# Side-chain swaps in a minibinder against an Algoriphagus tetratricopeptide repeat protein

The target was a tetratricopeptide repeat protein from Algoriphagus.

Target sequence: MSNLNRLRALHEFCETEPDNPFNWYALALEYQEHDPEKTSELFNKLLLEHPDYLPTYYPAAHFFSDQDDIEKALDIFEKGISLAKIQGETKTLNELSSALEMLKFENDLD

Starting minibinder: MSPEEEEEAESLRRFIIRLYERMKDRMTISDLRNLIRIFKVFLSELDPDVPPDFRYEIRSILRSLEEELERKEAQ

Folding the sequences together gives this model.
């Protein structure tokens, strides 16, 4: 099995069920090691069109931090924290909060 | 197994870990169905020359997901 076969299958899922954020999320993760521009596009799509899909926030914020877009990473962490509170997802809230504080420390922010 | 087949298997393993690790404590019925669907497709397209241990590992994960789905649907 090749990366191209996996990408083909994931693209098919996204085309068949375009309103399912899980499919776009899986596609973004598959592109992450190979195509940062496509990964950025997919995470931005998820954040815009599926802002209530909590799984997006942790990997998206880390991705943009790795791309040196610190302002965007901070914004994504903060929005994910707010959403985790609304959804009552305590483990996710703690993970996002810890990651946000580490990013602030690494960049000498408050 | 060729070096290319080893890299393909390892790439798939990394993808599975990233996908599963973020969701395992927060999986809805919909997420479980989506994961099961994806794993079944990837398993069916897996190169027959990939080591049997890796194929068995994927089947084991799939079985665990199916059991979790059955538990959630029974509630």
């Amino acid at each position: 099995m090749s990366n191209l076969n996996r990408l083909r299958a994931l693209h098919e899922f996204c085309e068949t069920e375009p309103d399912n954020p899980f499919n776009w999320y899986a596609l973004a993760l598959e592109y992450q090691e190979h195509d940062p521009e496509k990964t950025s596009e997919l995470f931005n799509k998820l954040l815009l069109e599926h802002p209530d899909y909590l799984p997006t926030y942790y990997p998206a914020a880390h991705f943009f931090s790795d791309q040196d877009d610190i302002e965007k990473a901070l914004d994504i962490f903060e929005k994910g924290i707010s959403l985790a509170k609304i959804q009552g997802e305590t483990k996710t809230l703690n993970e996002l909060s810890s990651a946000l504080e580490m990013l602030k420390f690494e960049n000498d922010l408050d | 197994m060729s070096p290319e087949e080893e890299e393909e298997a390892e790439s798939l393993r990394r993808f599975i870990i990233r996908l599963y690790e973020r969701m395992k404590d927060r999986m809805t019925i919909s997420d479980l169905r989506n994961l099961i669907r994806i794993f079944k497709v990837f398993l069916s397209e897996l190169d027959p020359d990939v080591p049997p241990d890796f194929r068995y590992e994927i089947r084991s994960i799939l079985r665990s997901l199916e059991e979790e789905l059955e538990r959630k649907e029974a509630q």

All structures and effects on binding were computed predictions, not measurements.

## Candidate 1: L35M

With L35M, predicted binding was stronger than for the starting design. On the binder's second helix, Leu35 had rested against the target's Phe22, and Met35 did too. Elsewhere, binder Met23 picked up target Pro55, and binder Asp31 reached Phe22. The flexible, unbranched methionine may have fitted the aromatic ring better and let its neighbours settle. This became the best design so far.

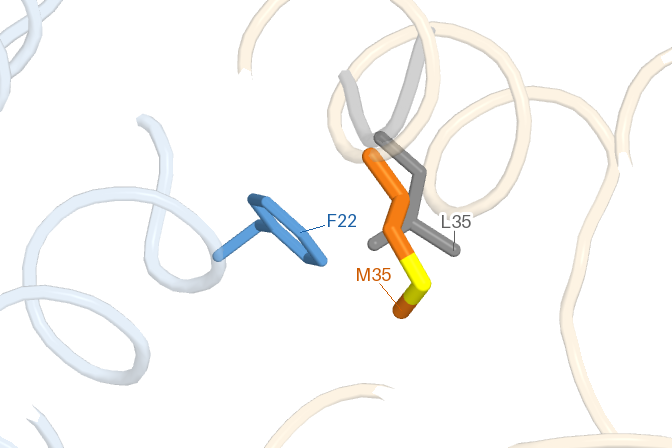
L35M beside target Phe22, with the old side chain in gray, the new one in orange and target residues in blue. Each close-up shows one of several predicted models, with close polar atoms joined by dashes; the text follows the consensus of the predictions, so the two can differ.

## Candidate 2: R37K

R37K was predicted to be neutral and was not kept. Arg37, on helix 2, had touched the target's Phe13, formed a salt bridge with its Glu17 and hydrogen-bonded to its Asn23. Lysine retained only the Phe13 contact, which suggested that those polar links added little here.

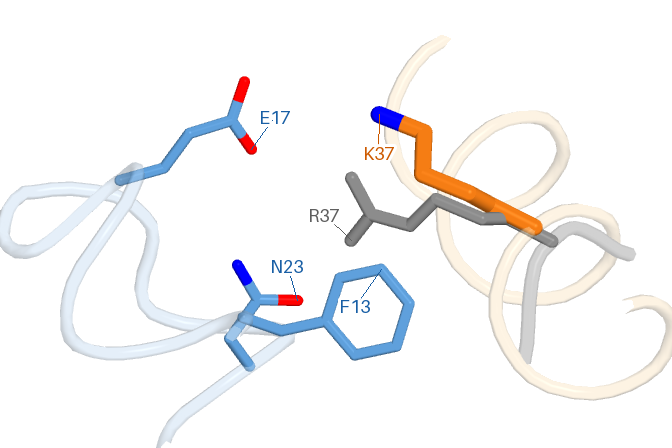
R37K with target Phe13, Glu17 and Asn23.

## Candidate 3: M23L

Predicted binding was weaker after M23L, so methionine stayed. At this helix 1 position, both side chains met the target's Phe22, Tyr25 and Pro55. The differences lay nearby: binder Asp25 gained a contact with target Lys91, while Arg26 in the binder's loop lost its salt bridge to target Glu95. Branched leucine may have nudged that loop in this design.

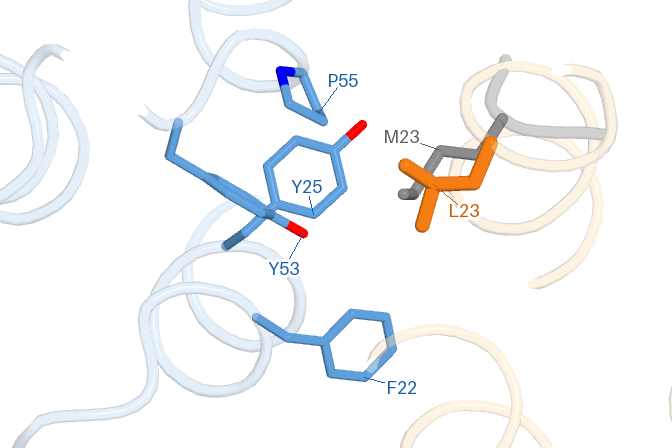
M23L among target Phe22, Tyr25, Tyr53 and Pro55.

## Candidate 4: L12M/F15Y/F42L

Together, L12M/F15Y/F42L left predicted binding about the same, and the set was dropped. On helix 1, Met12 only grazed the target's Arg6, where leucine had sat against it. Tyr15 kept target Leu29 and Glu30, traded Leu10 for Arg6, and hydrogen-bonded to the backbone of Ala26. On helix 2, the smaller Leu42 held on to target Arg6 but lost Met1 and Leu10. Gains and losses may have cancelled.

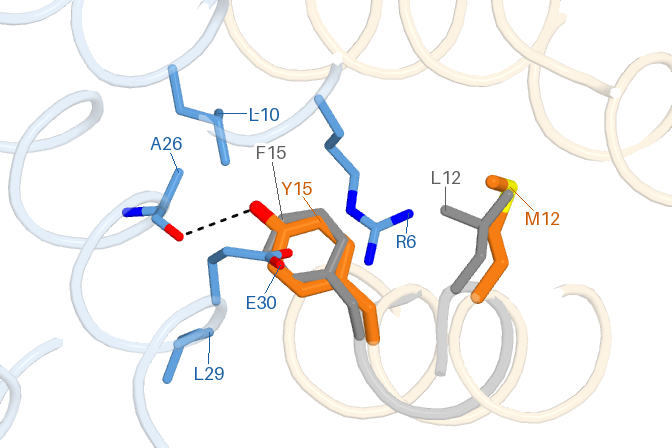
F15Y and L12M with target Arg6, Leu10, Ala26, Leu29 and Glu30.

## Candidate 5: L19Y/R22P/R37Q

L19Y/R22P/R37Q was predicted to be strongly deleterious and was discarded. The binder could not be placed reliably, so only the old contacts offered clues. Leu19 had nestled among the target's Phe22, Tyr25, Ala26 and Leu29, where tyrosine may have been too bulky. Binder Arg22 had touched target Tyr58 and paired with Glu95; proline removed that charge and could have distorted helix 1. Gln37 could not preserve the salt bridge to target Glu17, though candidate 2 had tolerated that loss. No single swap could be blamed.

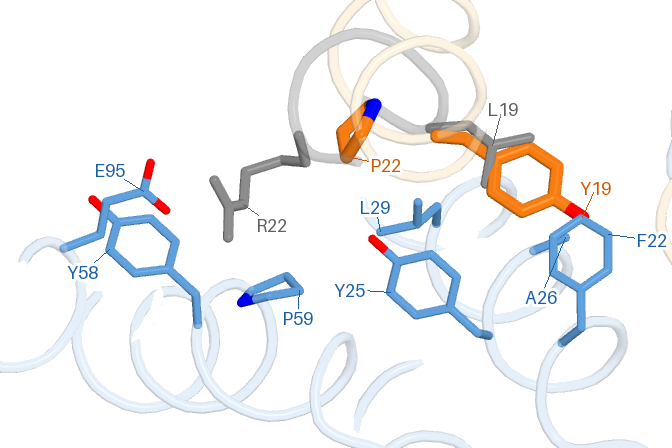
L19Y and R22P with target Phe22, Tyr25, Ala26, Leu29, Tyr58 and Glu95.

## Candidate 6: I38L

I38L made predicted binding stronger and joined Met35 in the best design so far. Both isomers reached from helix 2 to the target's hydrophobic Leu10, Phe13 and Phe22. Binder Asp31 moved its contact from target Phe22 to Tyr53, and binder Phe42 lost target Leu10. These shifts did not clearly explain the gain. Leucine branches farther from the backbone and favors helices more than isoleucine does, either of which may have helped.

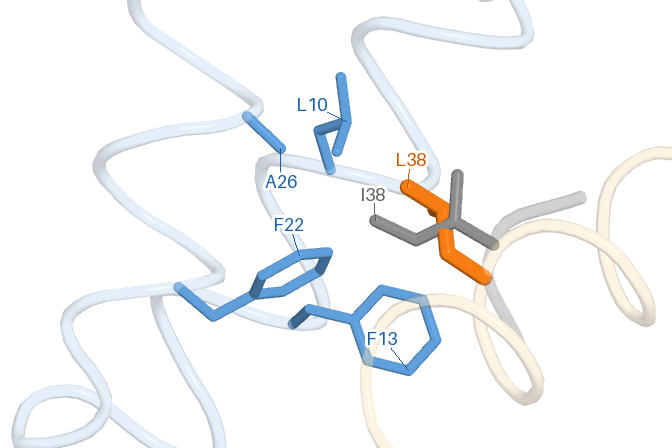
I38L with target Leu10, Phe13, Phe22 and Ala26.

## Candidate 7: E8L/S11E/R14H

Predicted binding hardly moved with E8L/S11E/R14H, and none of these helix 1 swaps was retained. Leu8 touched the target's Ser2, as glutamate had. Ser11 had hydrogen-bonded to target Asn3 and Arg6, whereas Glu11 bonded to Ser2 and formed a salt bridge with Arg6. His14 replaced a salt bridge to target Glu33 with a hydrogen bond. Binder Phe15 gained target Arg6, but binder Leu19 lost target Phe22 and Leu29. The exchange appeared roughly even.

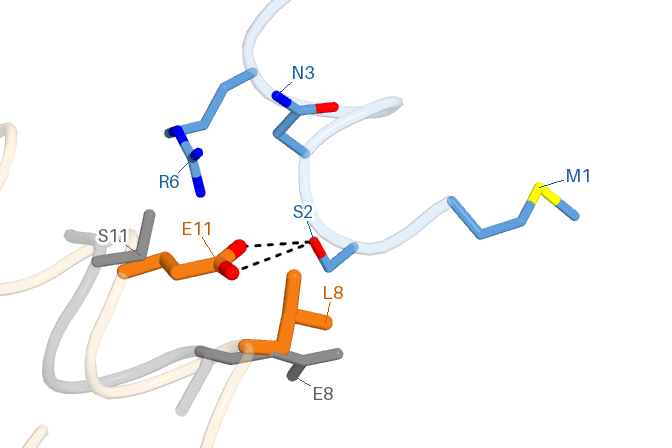
S11E and E8L near target Met1, Ser2, Asn3 and Arg6.

## Candidate 8: E45D

The E45D swap was predicted to be neutral, so glutamate remained. Shortening this helix 2 side chain exchanged a salt bridge with the target's Arg8 for a contact with its Met1. That charge pair was probably dispensable.

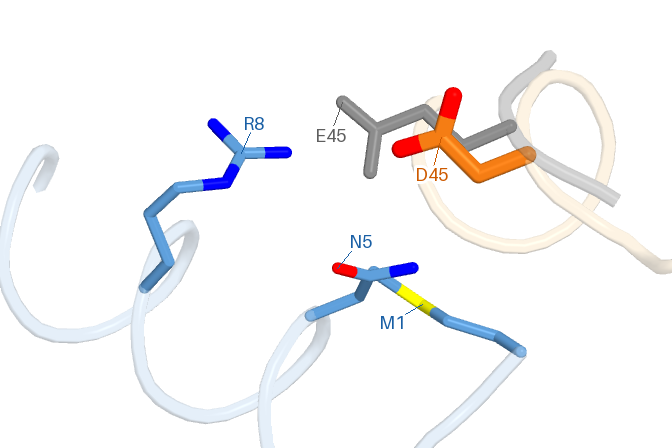
E45D near target Met1, Asn5 and Arg8.

## Candidate 9: L12M

On its own, L12M left predicted binding essentially unchanged and was not adopted. Methionine lay against the target's Arg6 just as leucine had, so either nonpolar side chain seemed adequate there.

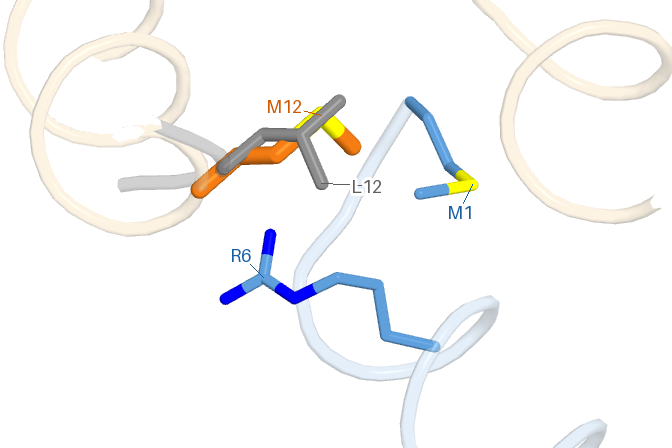
L12M beside target Met1 and Arg6.

## Candidate 10: S11E

S11E alone was predicted to be neutral, and serine stayed. Hydrogen bonds to the target's Asn3 and Arg6 gave way to a salt bridge with Arg6. Meanwhile, binder Arg14 and Arg18 lost their packing against target Glu33, and binder Leu19 lost target Leu29. Exposed salt bridges compete with water, which may be why the new one brought no net gain.

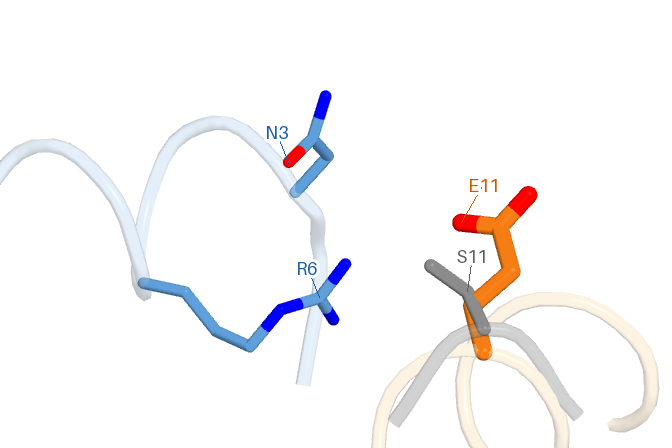
S11E with target Asn3 and Arg6.

## Candidate 11: E8R/N34D/L38I

E8R/N34D/L38I gave weaker predicted binding and was set aside. Arg8 lost the target's Ser2 and found no stable partner. Asp34, on helix 2, preserved asparagine's contacts with target Asn20 and Phe22 but put a negative charge near Glu17. Ile38 touched the same residues as leucine while undoing candidate 6's favorable swap. Binder Phe15 and Asp31 also lost packing against target Ala26 and Tyr53, respectively. Charge repulsion and the reversion were both plausible causes.

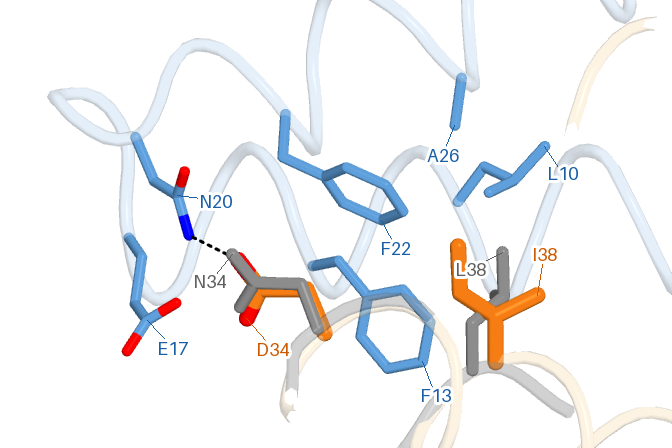
L38I and N34D with target Leu10, Phe13, Glu17, Asn20 and Phe22.

## Candidate 12: L38F

L38F was predicted to be deleterious, leaving leucine in place. The ring still reached the target's Leu10 and Phe13 but met Ala26 instead of Phe22, while binder Phe15 gained target Arg6. With both isoleucine and phenylalanine trailing leucine, shape seemed to matter more here than hydrophobic bulk.

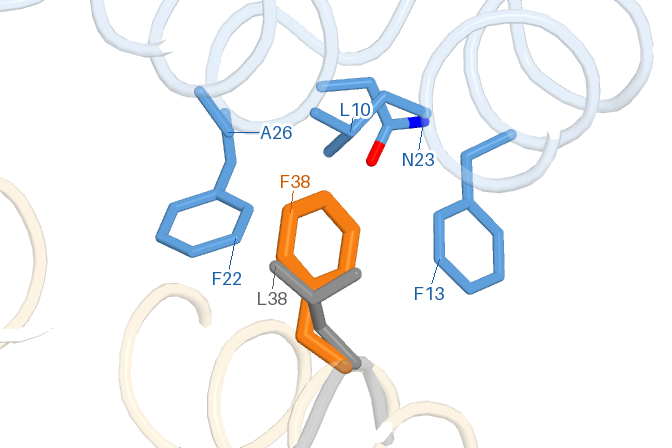
L38F among target Leu10, Phe13, Phe22, Asn23 and Ala26.

## Candidate 13: R14Q

Predicted binding stayed about level with R14Q, which was not carried forward. Arginine had formed a salt bridge with the target's Glu33, whereas glutamine made no lasting contact. Binder Arg18 and Leu19 also lost packing against target Glu33 and Leu29, respectively. Arg14 apparently contributed little.

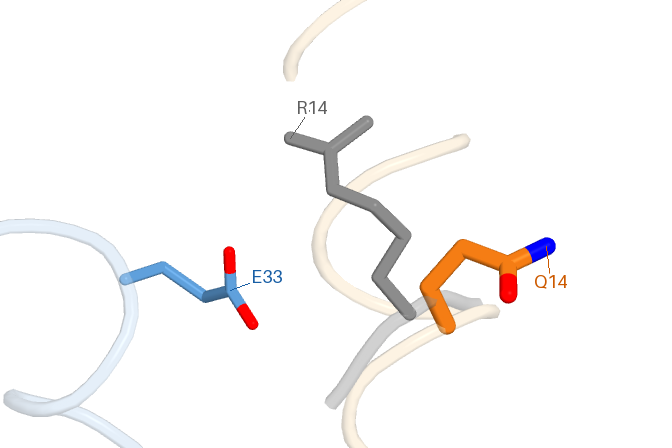
R14Q with target Glu33.

## Candidate 14: E8Y/M23I/N34V

With E8Y/M23I/N34V, predicted binding was much weaker, and the set was rejected. Tyr8 added the target's Met1 to the Ser2 contact, and Ile23 touched target Phe22 as well as Tyr25 and Pro55. Val34 lay against target Phe13, Phe22 and Asn23 but gave up the hydrogen bond to Asn20, which bonded to binder Ser30 instead. Binder Arg26 lost its salt bridge to target Glu95, and binder Asp31 lost its hold on target Tyr53. Placing beta-branched residues in both helices may have disturbed the fit, although the swaps were not tested separately.

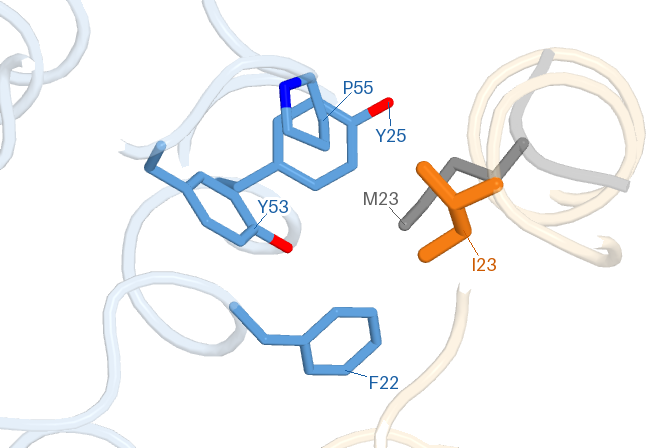
M23I with target Phe22, Tyr25, Tyr53 and Pro55.

## Candidate 15: F15Y/N34Q/D53E

F15Y/N34Q/D53E was predicted to be beneficial, and all three swaps entered the best design so far. Tyr15 kept the target's Leu29 and Glu30, added Arg6, and hydrogen-bonded to the Ala26 backbone. Gln34, longer than asparagine, exchanged the hydrogen bond to target Asn20 for bonds to Glu17 and Asn23, while touching Asn20 and Phe22. Binder position 53, on helix 3, had no stable target contact before or after. Binder Arg14 lost target Glu33, and binder Leu38 lost target Phe22.

The new hydrogen bonds offered a likely explanation, but no swap was isolated, and F15Y had also appeared in a neutral combination.

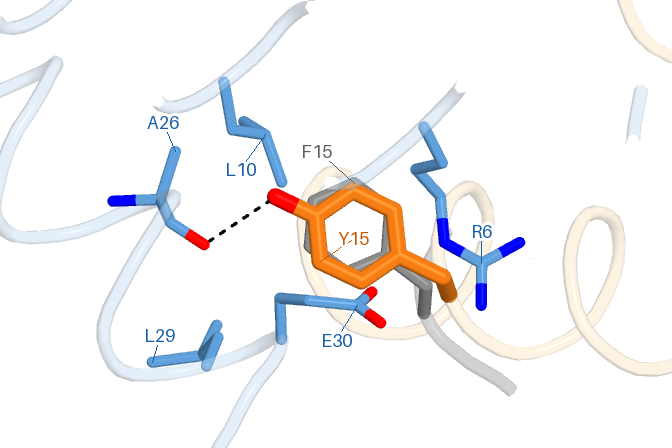
F15Y with target Arg6, Leu10, Ala26, Leu29 and Glu30.

## Candidate 16: M35K

M35K made predicted binding far weaker, so methionine was retained. Met35 had rested against the target's Phe22, and the lysine variant yielded no trustworthy bound arrangement. Since leucine and methionine had both been accommodated, the likely problem was burying a charge against a hydrophobic surface.

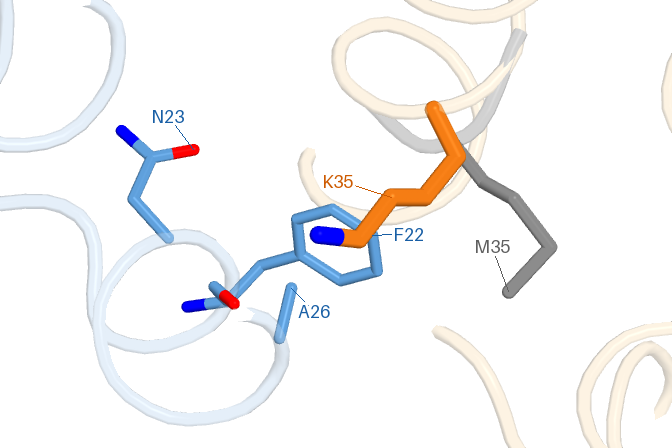
M35K laid onto the earlier design's pose, with target Phe22, Asn23 and Ala26.

## Candidate 17: M23L

This time M23L was predicted to be neutral, and it was not kept. Leucine again matched methionine's contacts with the target's Phe22, Tyr25 and Pro55. Binder Leu19 gained target Ala26, and binder Arg22 lost target Tyr58. Unlike in candidate 3, binder Arg26 kept its salt bridge to target Glu95, which may explain why the same swap was tolerated in this background.

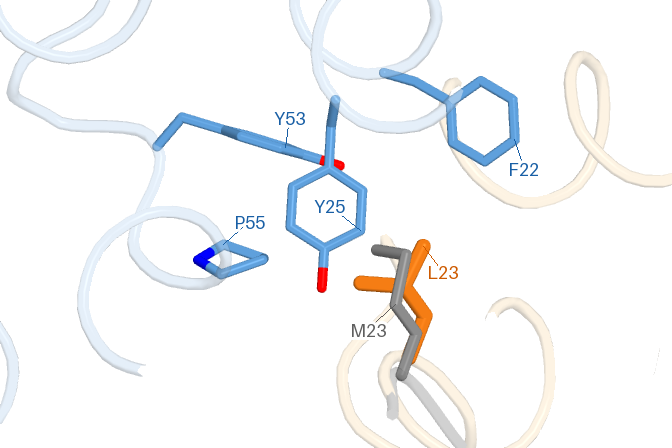
M23L beside target Phe22, Tyr25, Tyr53 and Pro55.

## What the target wants from a binder

The best design overall was candidate 15, carrying F15Y/N34Q/L35M/I38L/D53E. Its interface was modelled confidently, and its predicted binding was far stronger than the starting design's.

Final sequence: MSPEEEEEAESLRRYIIRLYERMKDRMTISDLRQMIRLFKVFLSELDPDVPPEFRYEIRSILRSLEEELERKEAQ

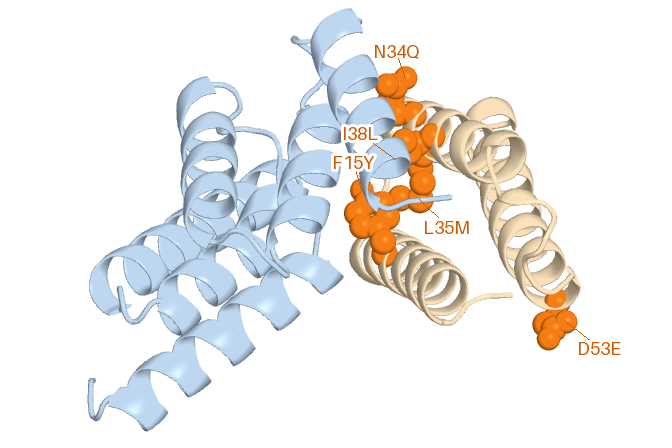
The final complex, with the target in pale blue, the binder in pale orange and side chains changed from the start as orange spheres.

The predictions favored a nonpolar binder face built from two helices. Leu19, Met23 and Met35 surrounded the target's Phe22, while Leu38 and Val41 covered its Phe13. Methionine at 35 and leucine at 38 had the clearest support, each coming from a single swap. Methionine was the safer choice at 23, where leucine's effect depended on the background.

Around that core, the favored design offered hydrogen bonds from Tyr15 to the target's Ala26 backbone, from Gln34 to its Glu17 and Asn23, and from Asp31 to its Tyr53. Binder Arg18 and Arg26 paired with target Glu33 and Glu95, respectively. Single swaps at binder positions 11, 12, 14, 37 and 45 made little predicted difference.

The predictions argued against lysine at binder position 35 and against phenylalanine or isoleucine at 38. Less certainly, because they came only in combinations, they also argued against tyrosine at 19, proline at 22, isoleucine at 23, and aspartate or valine at 34.